The target was a bacterial GCN5-related N-acetyltransferase, possibly a single domain of the full protein.

Target sequence: MSIEYSTTRPVSGPQLADVFRRSGIRRPVDDLARMERMAHAADLMVTAWDGERLVGVARSLTDFCFCCYLSDLAVDRAYQRQGIGKRLVEMTREALSDEVMLLLLAAPTAMSYYPHIGFDKADNAWRIPRKR

The site combined helical residues with short stretches of strand and several loops. The binder was a 118-residue nanobody, numbered here sequentially along its chain rather than by an antibody scheme.

Starting nanobody: EVQLQESGGGLVQAGGSLRLSCAASGSSSDILRMGWYRQAPGKQREVVAVIKANGSITYVDSVKGRFTISRDNAKNTVYLQMNSLKPEDTAVYYCNVIVAGSPRGGEWGKGTLVTVSS

The two are predicted to dock like this:
């Protein structure tokens, strides 16, 4: 099947929750009000579609002029290992000007992928974990 | 390269209305965000209203309830309906668009003057 990508196609909270659930990413998928707020608050959403089915998403927060945090990268398990995740990241990078730093936190199993597509490892991150 | 054409500015008495338009042309790239900003004499440019590709809208507090931003995706045009205008709304109003893949991230219009007389 042909996978279609978009930087503008709208995503609802239930659609976002569904692709998150089907991808295995740990997000609050049962809190639909929170999922809707997350979809609404995103500044840049790069999406992958199989017809009307959302199968992948890269959800980012950015000012478009200095920084961009790629908060969620999720691909439906049935569609993984087909290059969709890589394409979503590439399109996120391509949507941003060269004035913008793209930042993410990699899952341990993905540490080897990001250098191949141009990321430098950052050693200076500090965080306060979410309580819920 | 995106080209922006603003229109709709002018002189209006307090309490009146104006509608600004900004048409974006000349780009095959997606428009990720459109917005209106303004700059009054002697002040820094400030945001008025922004509409994102996902349809979410943000207004500066001073215009909430009076101004309405909207977009026509088929025409790549953004509008600002300005009602109940006040003298403090006097400014040059600028259209801004964020275009995917642009080296500068986005483009600015040349501005359209809105003057609100008391």
């Amino acid at each position: 099947m042909s996978i279609e990508y978009s930087t503008t196609r709208p995503v609802s909270g239930p659609q976002l929750a569904d692709v998150f659930r089907r991808s295995g990413i740990r997000r609050p998928v049962d809190d639909l009000a929170r999922m809707e707020r997350m979809a609404h608050a995103a500044d840049l959403m790069v999406t992958a579609w199989d017809g009307e089915r959302l199968v992948g998403v890269a959800r980012s927060l950015t000012d478009f002029c200095f920084c961009c945090y790629l908060s969620d990268l999720a691909v439906d398990r049935a569609y993984q290992r087909q290059g969709i995740g890589k394409r979503l990241v590439e399109m996120t990078r391509e949507a941003l000007s060269d004035e913008v730093m793209l930042l993410l936190l990699a899952a341990p199993t993905a540490m080897s992928y990001y250098p191949h597509i141009g990321f430098d490892k950052a050693d200076n991150a500090w965080r306060i974990p979410r309580k819920r | 390269e995106v080209q922006l054409q603003e229109s709709g500015g002018g002189l209006v008495q307090a309490g009146g209305s104006l509608r600004l338009s900004c048409a974006a042309s000349g780009s095959s790239s997606d428009i990720l965000r459109m917005g209106w900003y303004r700059q009054a004499p002697g002040k820094q440019r400030e945001v008025v209203a922004v509409i994102k590709a996902n349809g979410s809208i943000t207004y500066v507090d001073s215009v909430k309830g009076r101004f309405t931003i909207s977009r026509d995706n088929a025409k790549n045009t953004v509008y600002l309906q300005m009602n109940s205008l006040k003298p403090e709304d006097t400014a040059v109003y600028y259209c801004n668009v964020i275009v995917a893949g642009s080296p500068r991230g986005g483009e600015w219009g040349k501005g359209t003057l809105v003057t609100v007389s008391s």

At the outset, the nanobody's CDR1 met target Thr7, Thr8, Leu44 and Phe64. CDR2 lay against Thr8 and the stretch from Ala39 to Asp43, and CDR3 reached Phe64, Glu94 and Ala95. Each variant carried one new nanobody mutation and was compared with the template, meaning the best design up to that point. All structures and binding effects came from computation, not measurement.

## Variant 1: Lys52

The bottom line on p.Lys52Gly was much poorer predicted binding. In CDR2, Lys52 had formed a salt bridge with target Asp43 and hydrogen bonds to the backbone of Ala41 and Ala42. The variant could not be placed reliably on the target, probably because glycine offered neither the charge nor the reach for those interactions.

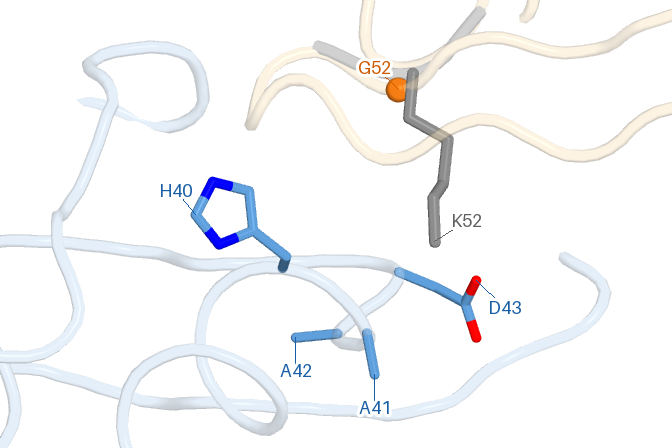
The p.Lys52Gly mutation near target His40 to Asp43, with the old side chain in gray, the new residue in orange and target residues in blue. In every panel, a dashed line is a polar contact in that particular model; some don't hold up in repeat predictions, and the text doesn't count them.

## Variant 2: Ala53

With p.Ala53Leu in place, predicted binding fell sharply. The methyl group of this CDR2 alanine had rested against target Thr8, and no dependable binding arrangement emerged with leucine. A likely explanation was that the gap had room only for a small side chain.

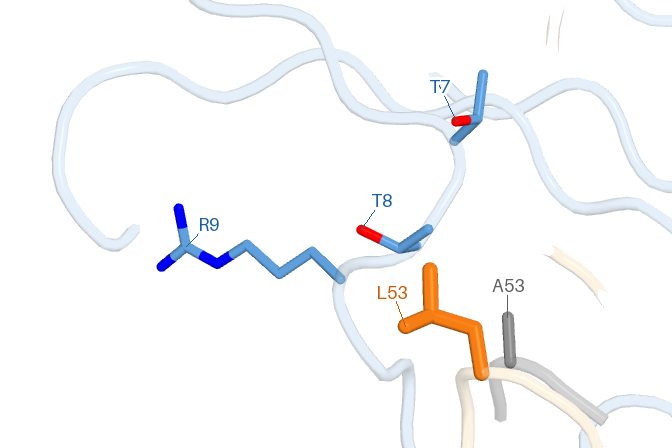
The p.Ala53Leu variant laid onto the earlier design's pose, beside target Thr7, Thr8 and Arg9.

## Variant 3: Asp30

Next came p.Asp30Glu, modelled as a far looser binder than the template. Asp30, in CDR1, had hydrogen-bonded to target Thr7 and leaned on Thr8, whereas the variant's position on the target was uncertain. Glutamate kept the charge but added a methylene, which suggested that length was the problem.

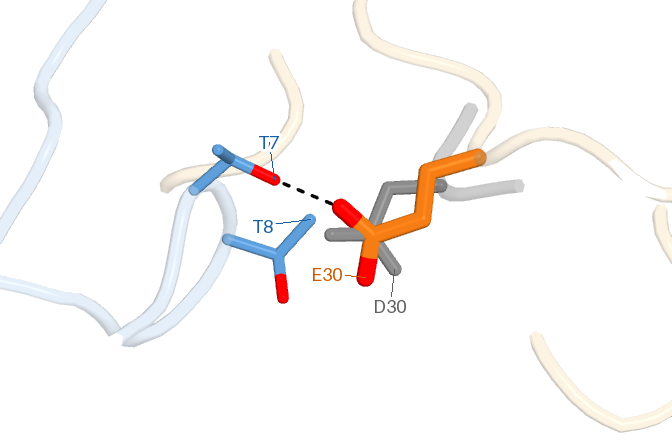
The p.Asp30Glu mutation with target Thr7 and Thr8.

## Variant 4: Ile98

For p.Ile98Thr, the prediction was much poorer binding. Ile98 in CDR3 had lain against target Phe64, a ring also touched by nanobody Leu32. No trustworthy complex was obtained. Threonine is branched like isoleucine but smaller and polar, so it probably covered this hydrophobic patch less well.

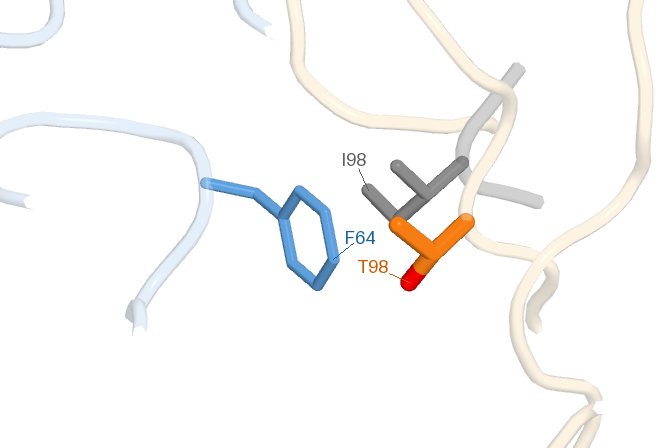
The p.Ile98Thr mutation with target Phe64.

## Variant 5: Gly101

With p.Gly101Ile, computed binding dropped steeply. Gly101 in CDR3 had made backbone-to-backbone hydrogen bonds with target Glu94 and Ala95, and the variant found no convincing fit. Glycine allows close approach and unusual backbone angles, either of which isoleucine might have prevented.

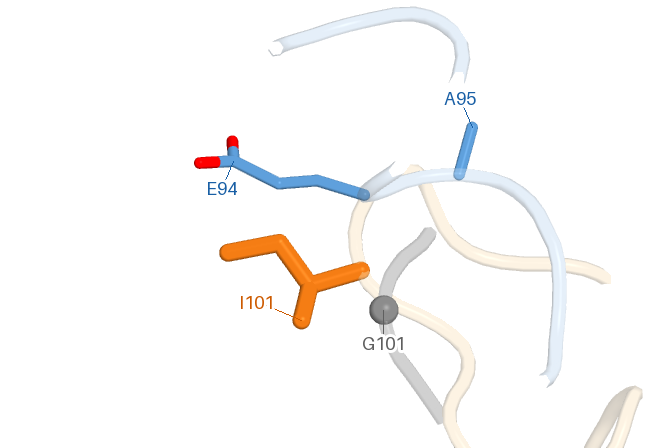
The p.Gly101Ile mutation with target Glu94 and Ala95.

## Variant 6: Ser56

The p.Ser56Asp mutation gave a looser predicted binder than the template. Ser56 in CDR2 had sat against target His40, but the aspartate variant could not be positioned with any certainty. A short carboxylate may have been costly to bury there, particularly with the acidic target residue Glu36 in the neighborhood.

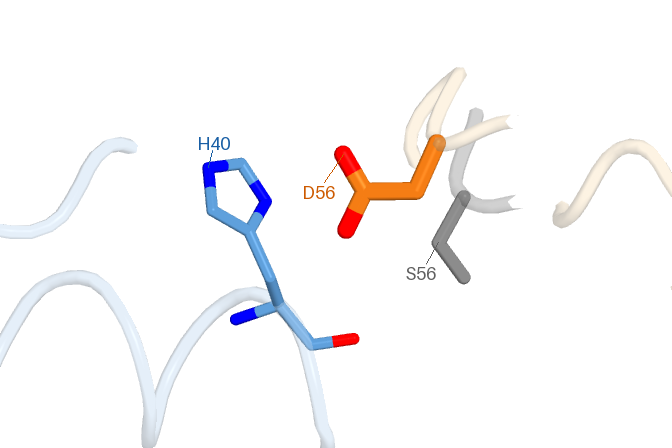
The p.Ser56Asp mutation with target His40.

## Variant 7: Asn54

The verdict on p.Asn54Gln was improved predicted binding. Asn54 in CDR2 had hydrogen-bonded to the backbone of target Ala39, His40 and Ala42. Glutamine bonded instead to the backbone of Thr7 and Met45, while nestling against Thr8 and Pro10. The extra methylene apparently let the same amide group bridge a loop and a strand of the target. This variant became the template.

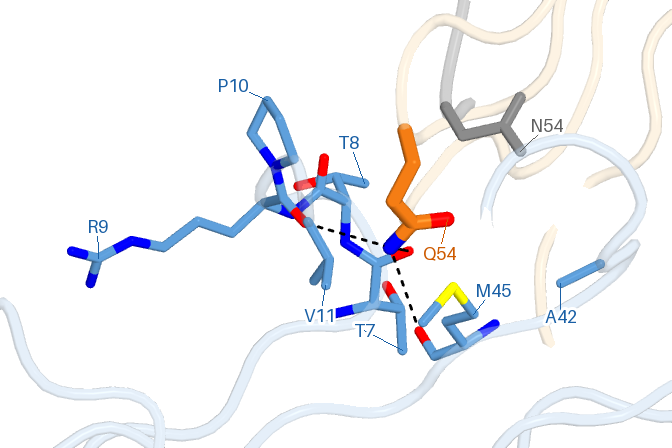
The p.Asn54Gln mutation with target Thr7 to Val11, Ala42 and Met45.

## Variant 8: Gly101

Once p.Gly101Ser was introduced, predicted binding fell a long way. The backbone pairing that glycine had made near target Ala95 gave way to an unresolved binding arrangement. Since small serine fared badly, as isoleucine had, bulk alone seemed an unlikely cause, and glycine's backbone freedom a more plausible one.

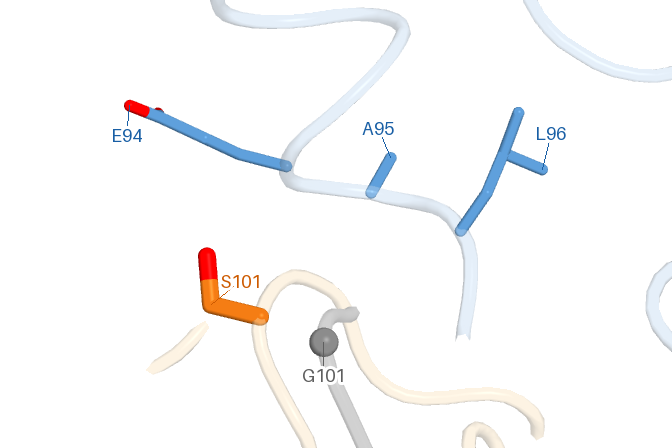
The p.Gly101Ser mutation with target Glu94, Ala95 and Leu96.

## Variant 9: Gln54

Evaluating p.Gln54Arg yielded a binder expected to be looser than the template. Arginine gave up glutamine's backbone bonds to target Thr7 and Met45, bonding to the backbone of Ala39 and Ala42 and lying against Ala42 and Met45. Nanobody Lys52 also gained a bond to the His40 backbone. These contacts, partly resembling those of the original asparagine, apparently did not replace the link to the Thr7 loop.

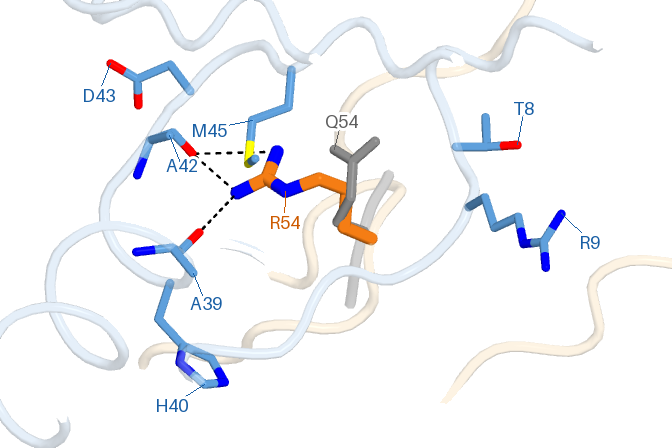
The p.Gln54Arg mutation with target Thr8, Ala39, His40, Ala42 and Met45.

## Variant 10: Asp30

The bottom line on p.Asp30Ser was essentially unaffected predicted binding. Serine kept the hydrogen bond to target Thr7 but lost the contact with Thr8. Together with the glutamate result, this suggested that a short polar side chain mattered more than a negative charge. The template kept Asp30.

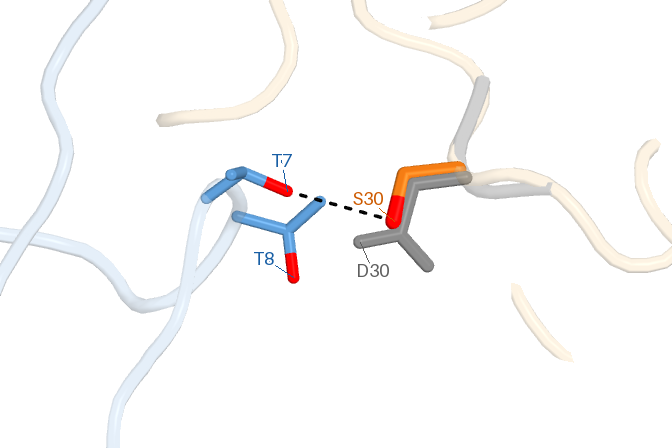
The p.Asp30Ser mutation with target Thr7 and Thr8.

## Variant 11: Gln54

With p.Gln54Ile in place, modelled binding fell. Isoleucine settled against target Ala42 and Met45, without glutamine's hydrogen bonds or its contacts with Thr8 and Pro10. A hydrocarbon side chain cannot satisfy backbone polar groups, and its nonpolar contacts seemed insufficient compensation.

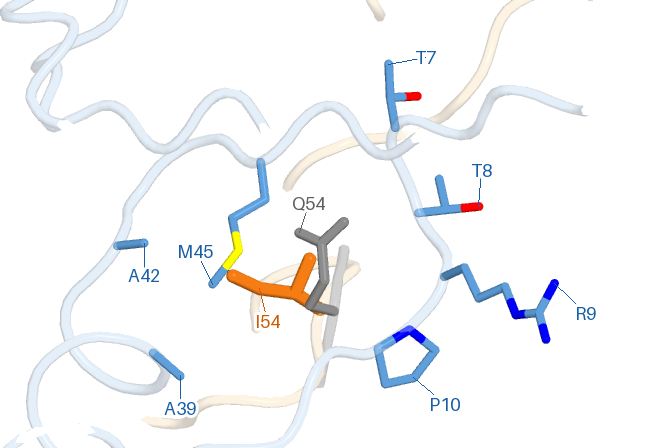
The p.Gln54Ile mutation with target Thr7 to Pro10, Ala42 and Met45.

## Variant 12: Gln54

The p.Gln54Leu variant was computed to bind far more loosely than the template. No reliable complex emerged, and leucine lacked the amide that had linked target Thr7 and Met45. This fitted a preference for glutamine's polar tip, though the contacts did not explain why leucine fared worse than isoleucine.

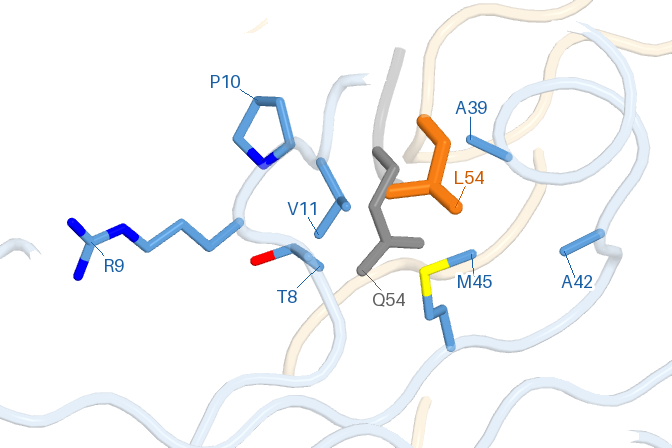
The p.Gln54Leu mutation with target Thr8 to Val11, Ala42 and Met45.

## Variant 13: Ser56

For p.Ser56Tyr, the prediction was improved binding. In this template, serine had touched target His40 and bonded to its backbone. Tyrosine lay against Ala39 and His40 and hydrogen-bonded to Glu36 and the Val11 backbone. Nanobody Lys52 gained a bond to the His40 backbone while losing some close contact with Asp43. The ring probably both covered the helix surface and carried the hydroxyl to partners beyond serine's reach. The mutation joined Gln54 in the template.

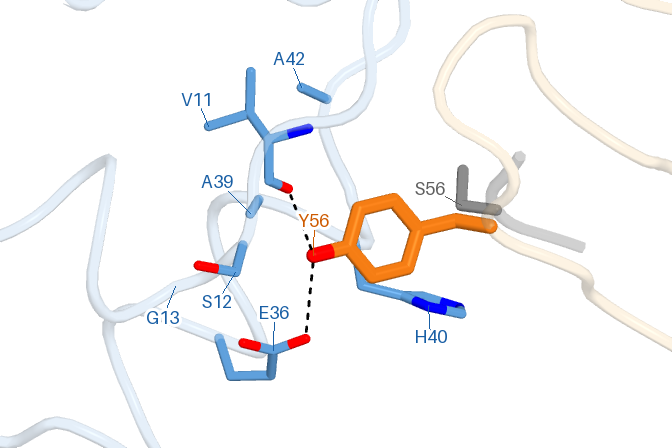
The p.Ser56Tyr mutation with target Val11, Glu36, Ala39 and His40.

## Variant 14: Ser29

With p.Ser29Lys, predicted binding rose. Neither serine nor lysine at this CDR1 position made a lasting contact with the target, so the contacts did not explain the gain. An effect on overall charge or loop shape was possible but unproven. Lys29 was carried forward with Gln54 and Tyr56.

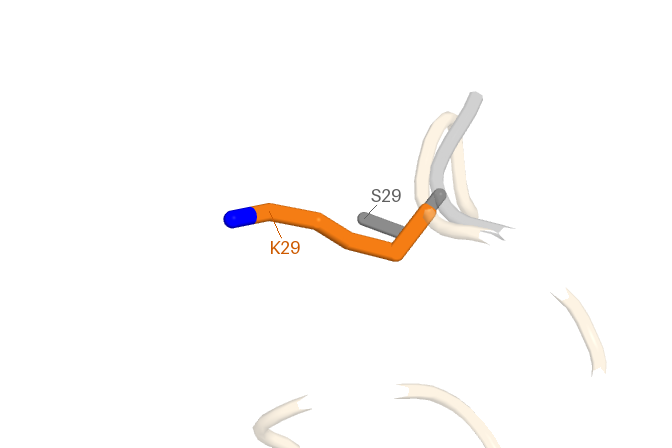
The p.Ser29Lys mutation, with no target residue close enough to be drawn.

## Variant 15: Ile57

Next was p.Ile57His, a far looser predicted binder than the template. Both residues used their backbone to hydrogen-bond to target His40, leaving the loss unexplained by contacts. Isoleucine may have helped support the shape of CDR2 in a way that histidine could not.

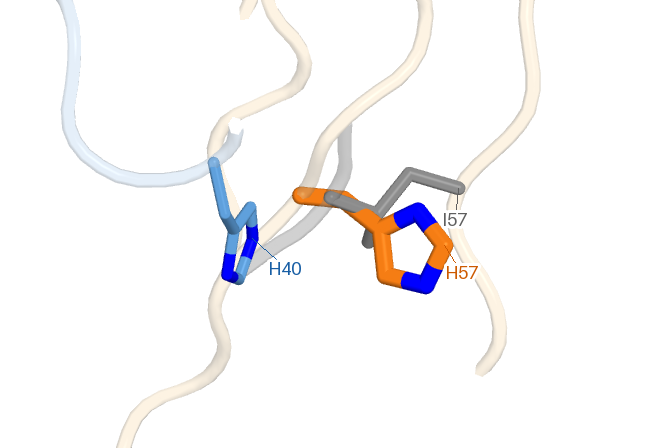
The p.Ile57His mutation with target His40.

## Variant 16: Tyr56

The verdict on p.Tyr56Gly was much poorer predicted binding. Tyrosine's hydrogen bonds to target Val11 and Glu36 disappeared, as did its cover over Glu36 and Ala39, and glycine only grazed His40. Nanobody Lys52 also lost its bond to the His40 backbone. Removing ring and hydroxyl together could not show how much each contributed.

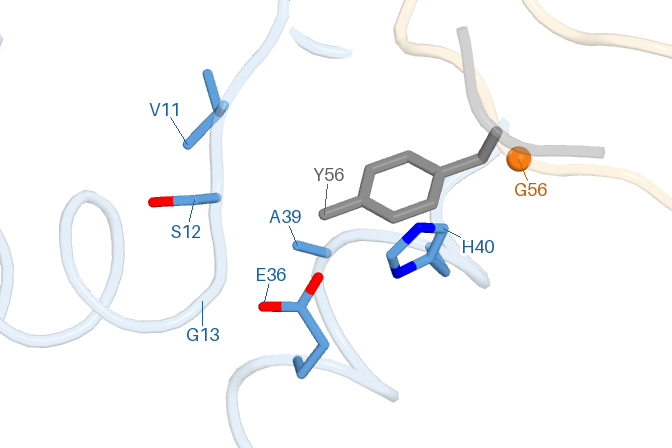
The p.Tyr56Gly mutation with target Val11, Glu36, Ala39 and His40.

## Variant 17: Gly101

With p.Gly101Phe in place, computed binding fell. Phenylalanine kept the backbone bond to target Ala95 and added contacts with Thr7, Glu94 and Ala95. Nanobody Leu32 now touched Thr7 too, but Gln54 lost its bond to the Met45 backbone. A large side chain could thus be accommodated, although apparently at the cost of a shift felt elsewhere in the interface.

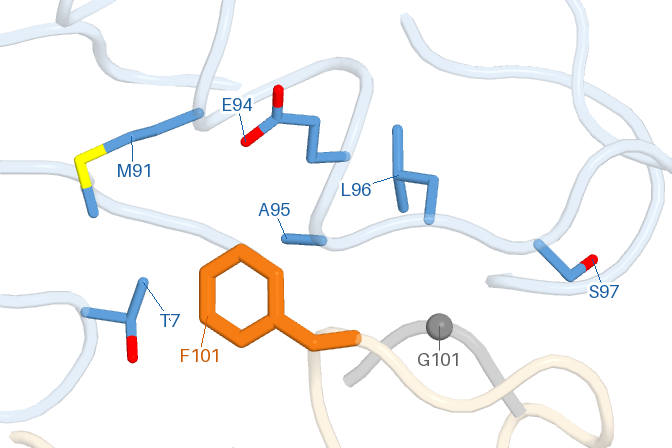
The p.Gly101Phe mutation with target Thr7 and Glu94 to Ser97.

## Variant 18: Tyr56

The p.Tyr56Phe mutation produced a looser predicted binder than the template. The ring still lay against target Ala39 and His40, but the hydrogen bonds to Glu36 and the Val11 backbone were gone. Because only the hydroxyl had been removed, the result pointed to a real contribution from that group. The smaller loss than with glycine suggested that the ring helped as well.

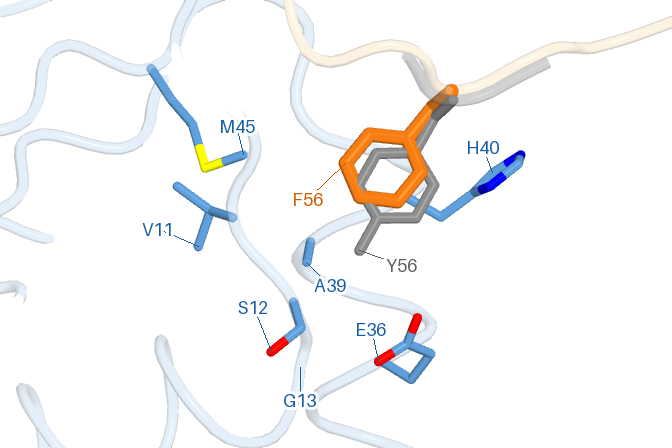
The p.Tyr56Phe mutation with target Val11, Glu36, Ala39 and His40.

## The resulting design

The best design overall was variant 14, combining p.Ser29Lys, p.Asn54Gln and p.Ser56Tyr. It was predicted to bind far better than the starting nanobody, with moderate confidence in the modelled interface.

Final nanobody: EVQLQESGGGLVQAGGSLRLSCAASGSSKDILRMGWYRQAPGKQREVVAVIKAQGYITYVDSVKGRFTISRDNAKNTVYLQMNSLKPEDTAVYYCNVIVAGSPRGGEWGKGTLVTVSS

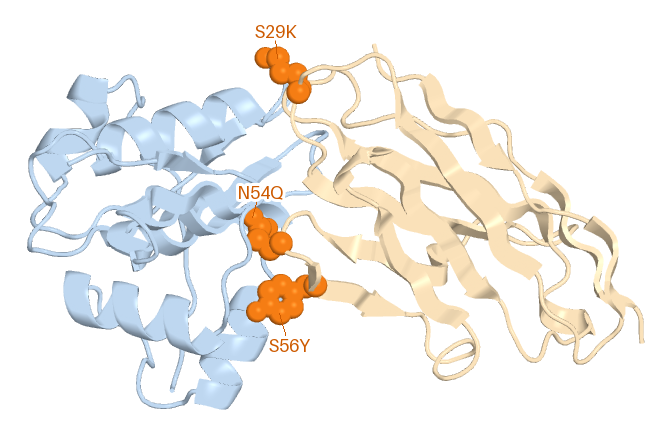
The whole final complex, with the target in pale blue, the nanobody in pale orange and the side chains that differ from the start as orange spheres.

## What the target wanted from a binder

The predictions favored a CDR2 rich in hydrogen bonds to the target's backbone. Nanobody Lys52 supplied a long, positive side chain for target His40 to Asp43, and Gln54 an amide long enough to join Thr7 and Met45. Tyr56 provided a ring against Ala39 and His40, with a hydroxyl for Val11 and Glu36. Between them, position 53 was better left small, beside target Thr8.

Elsewhere, the models favored a short polar residue, aspartate or serine, at nanobody position 30 facing target Thr7. They also favored hydrophobic Ile98 against target Phe64, alongside the untested Leu32, and glycine at 101 for backbone pairing with Ala95. Lys29 and Ile57 were preferred for reasons the contacts did not reveal.

The changes to avoid, on these predictions, were longer side chains at 30 or 53, removal of the lysine at 52, and arginine or a branched hydrocarbon at 54. So were a polar residue at 98, histidine at 57, and loss of the ring or hydroxyl at 56. Every replacement tried for Gly101 lowered predicted binding, even the one that added contacts.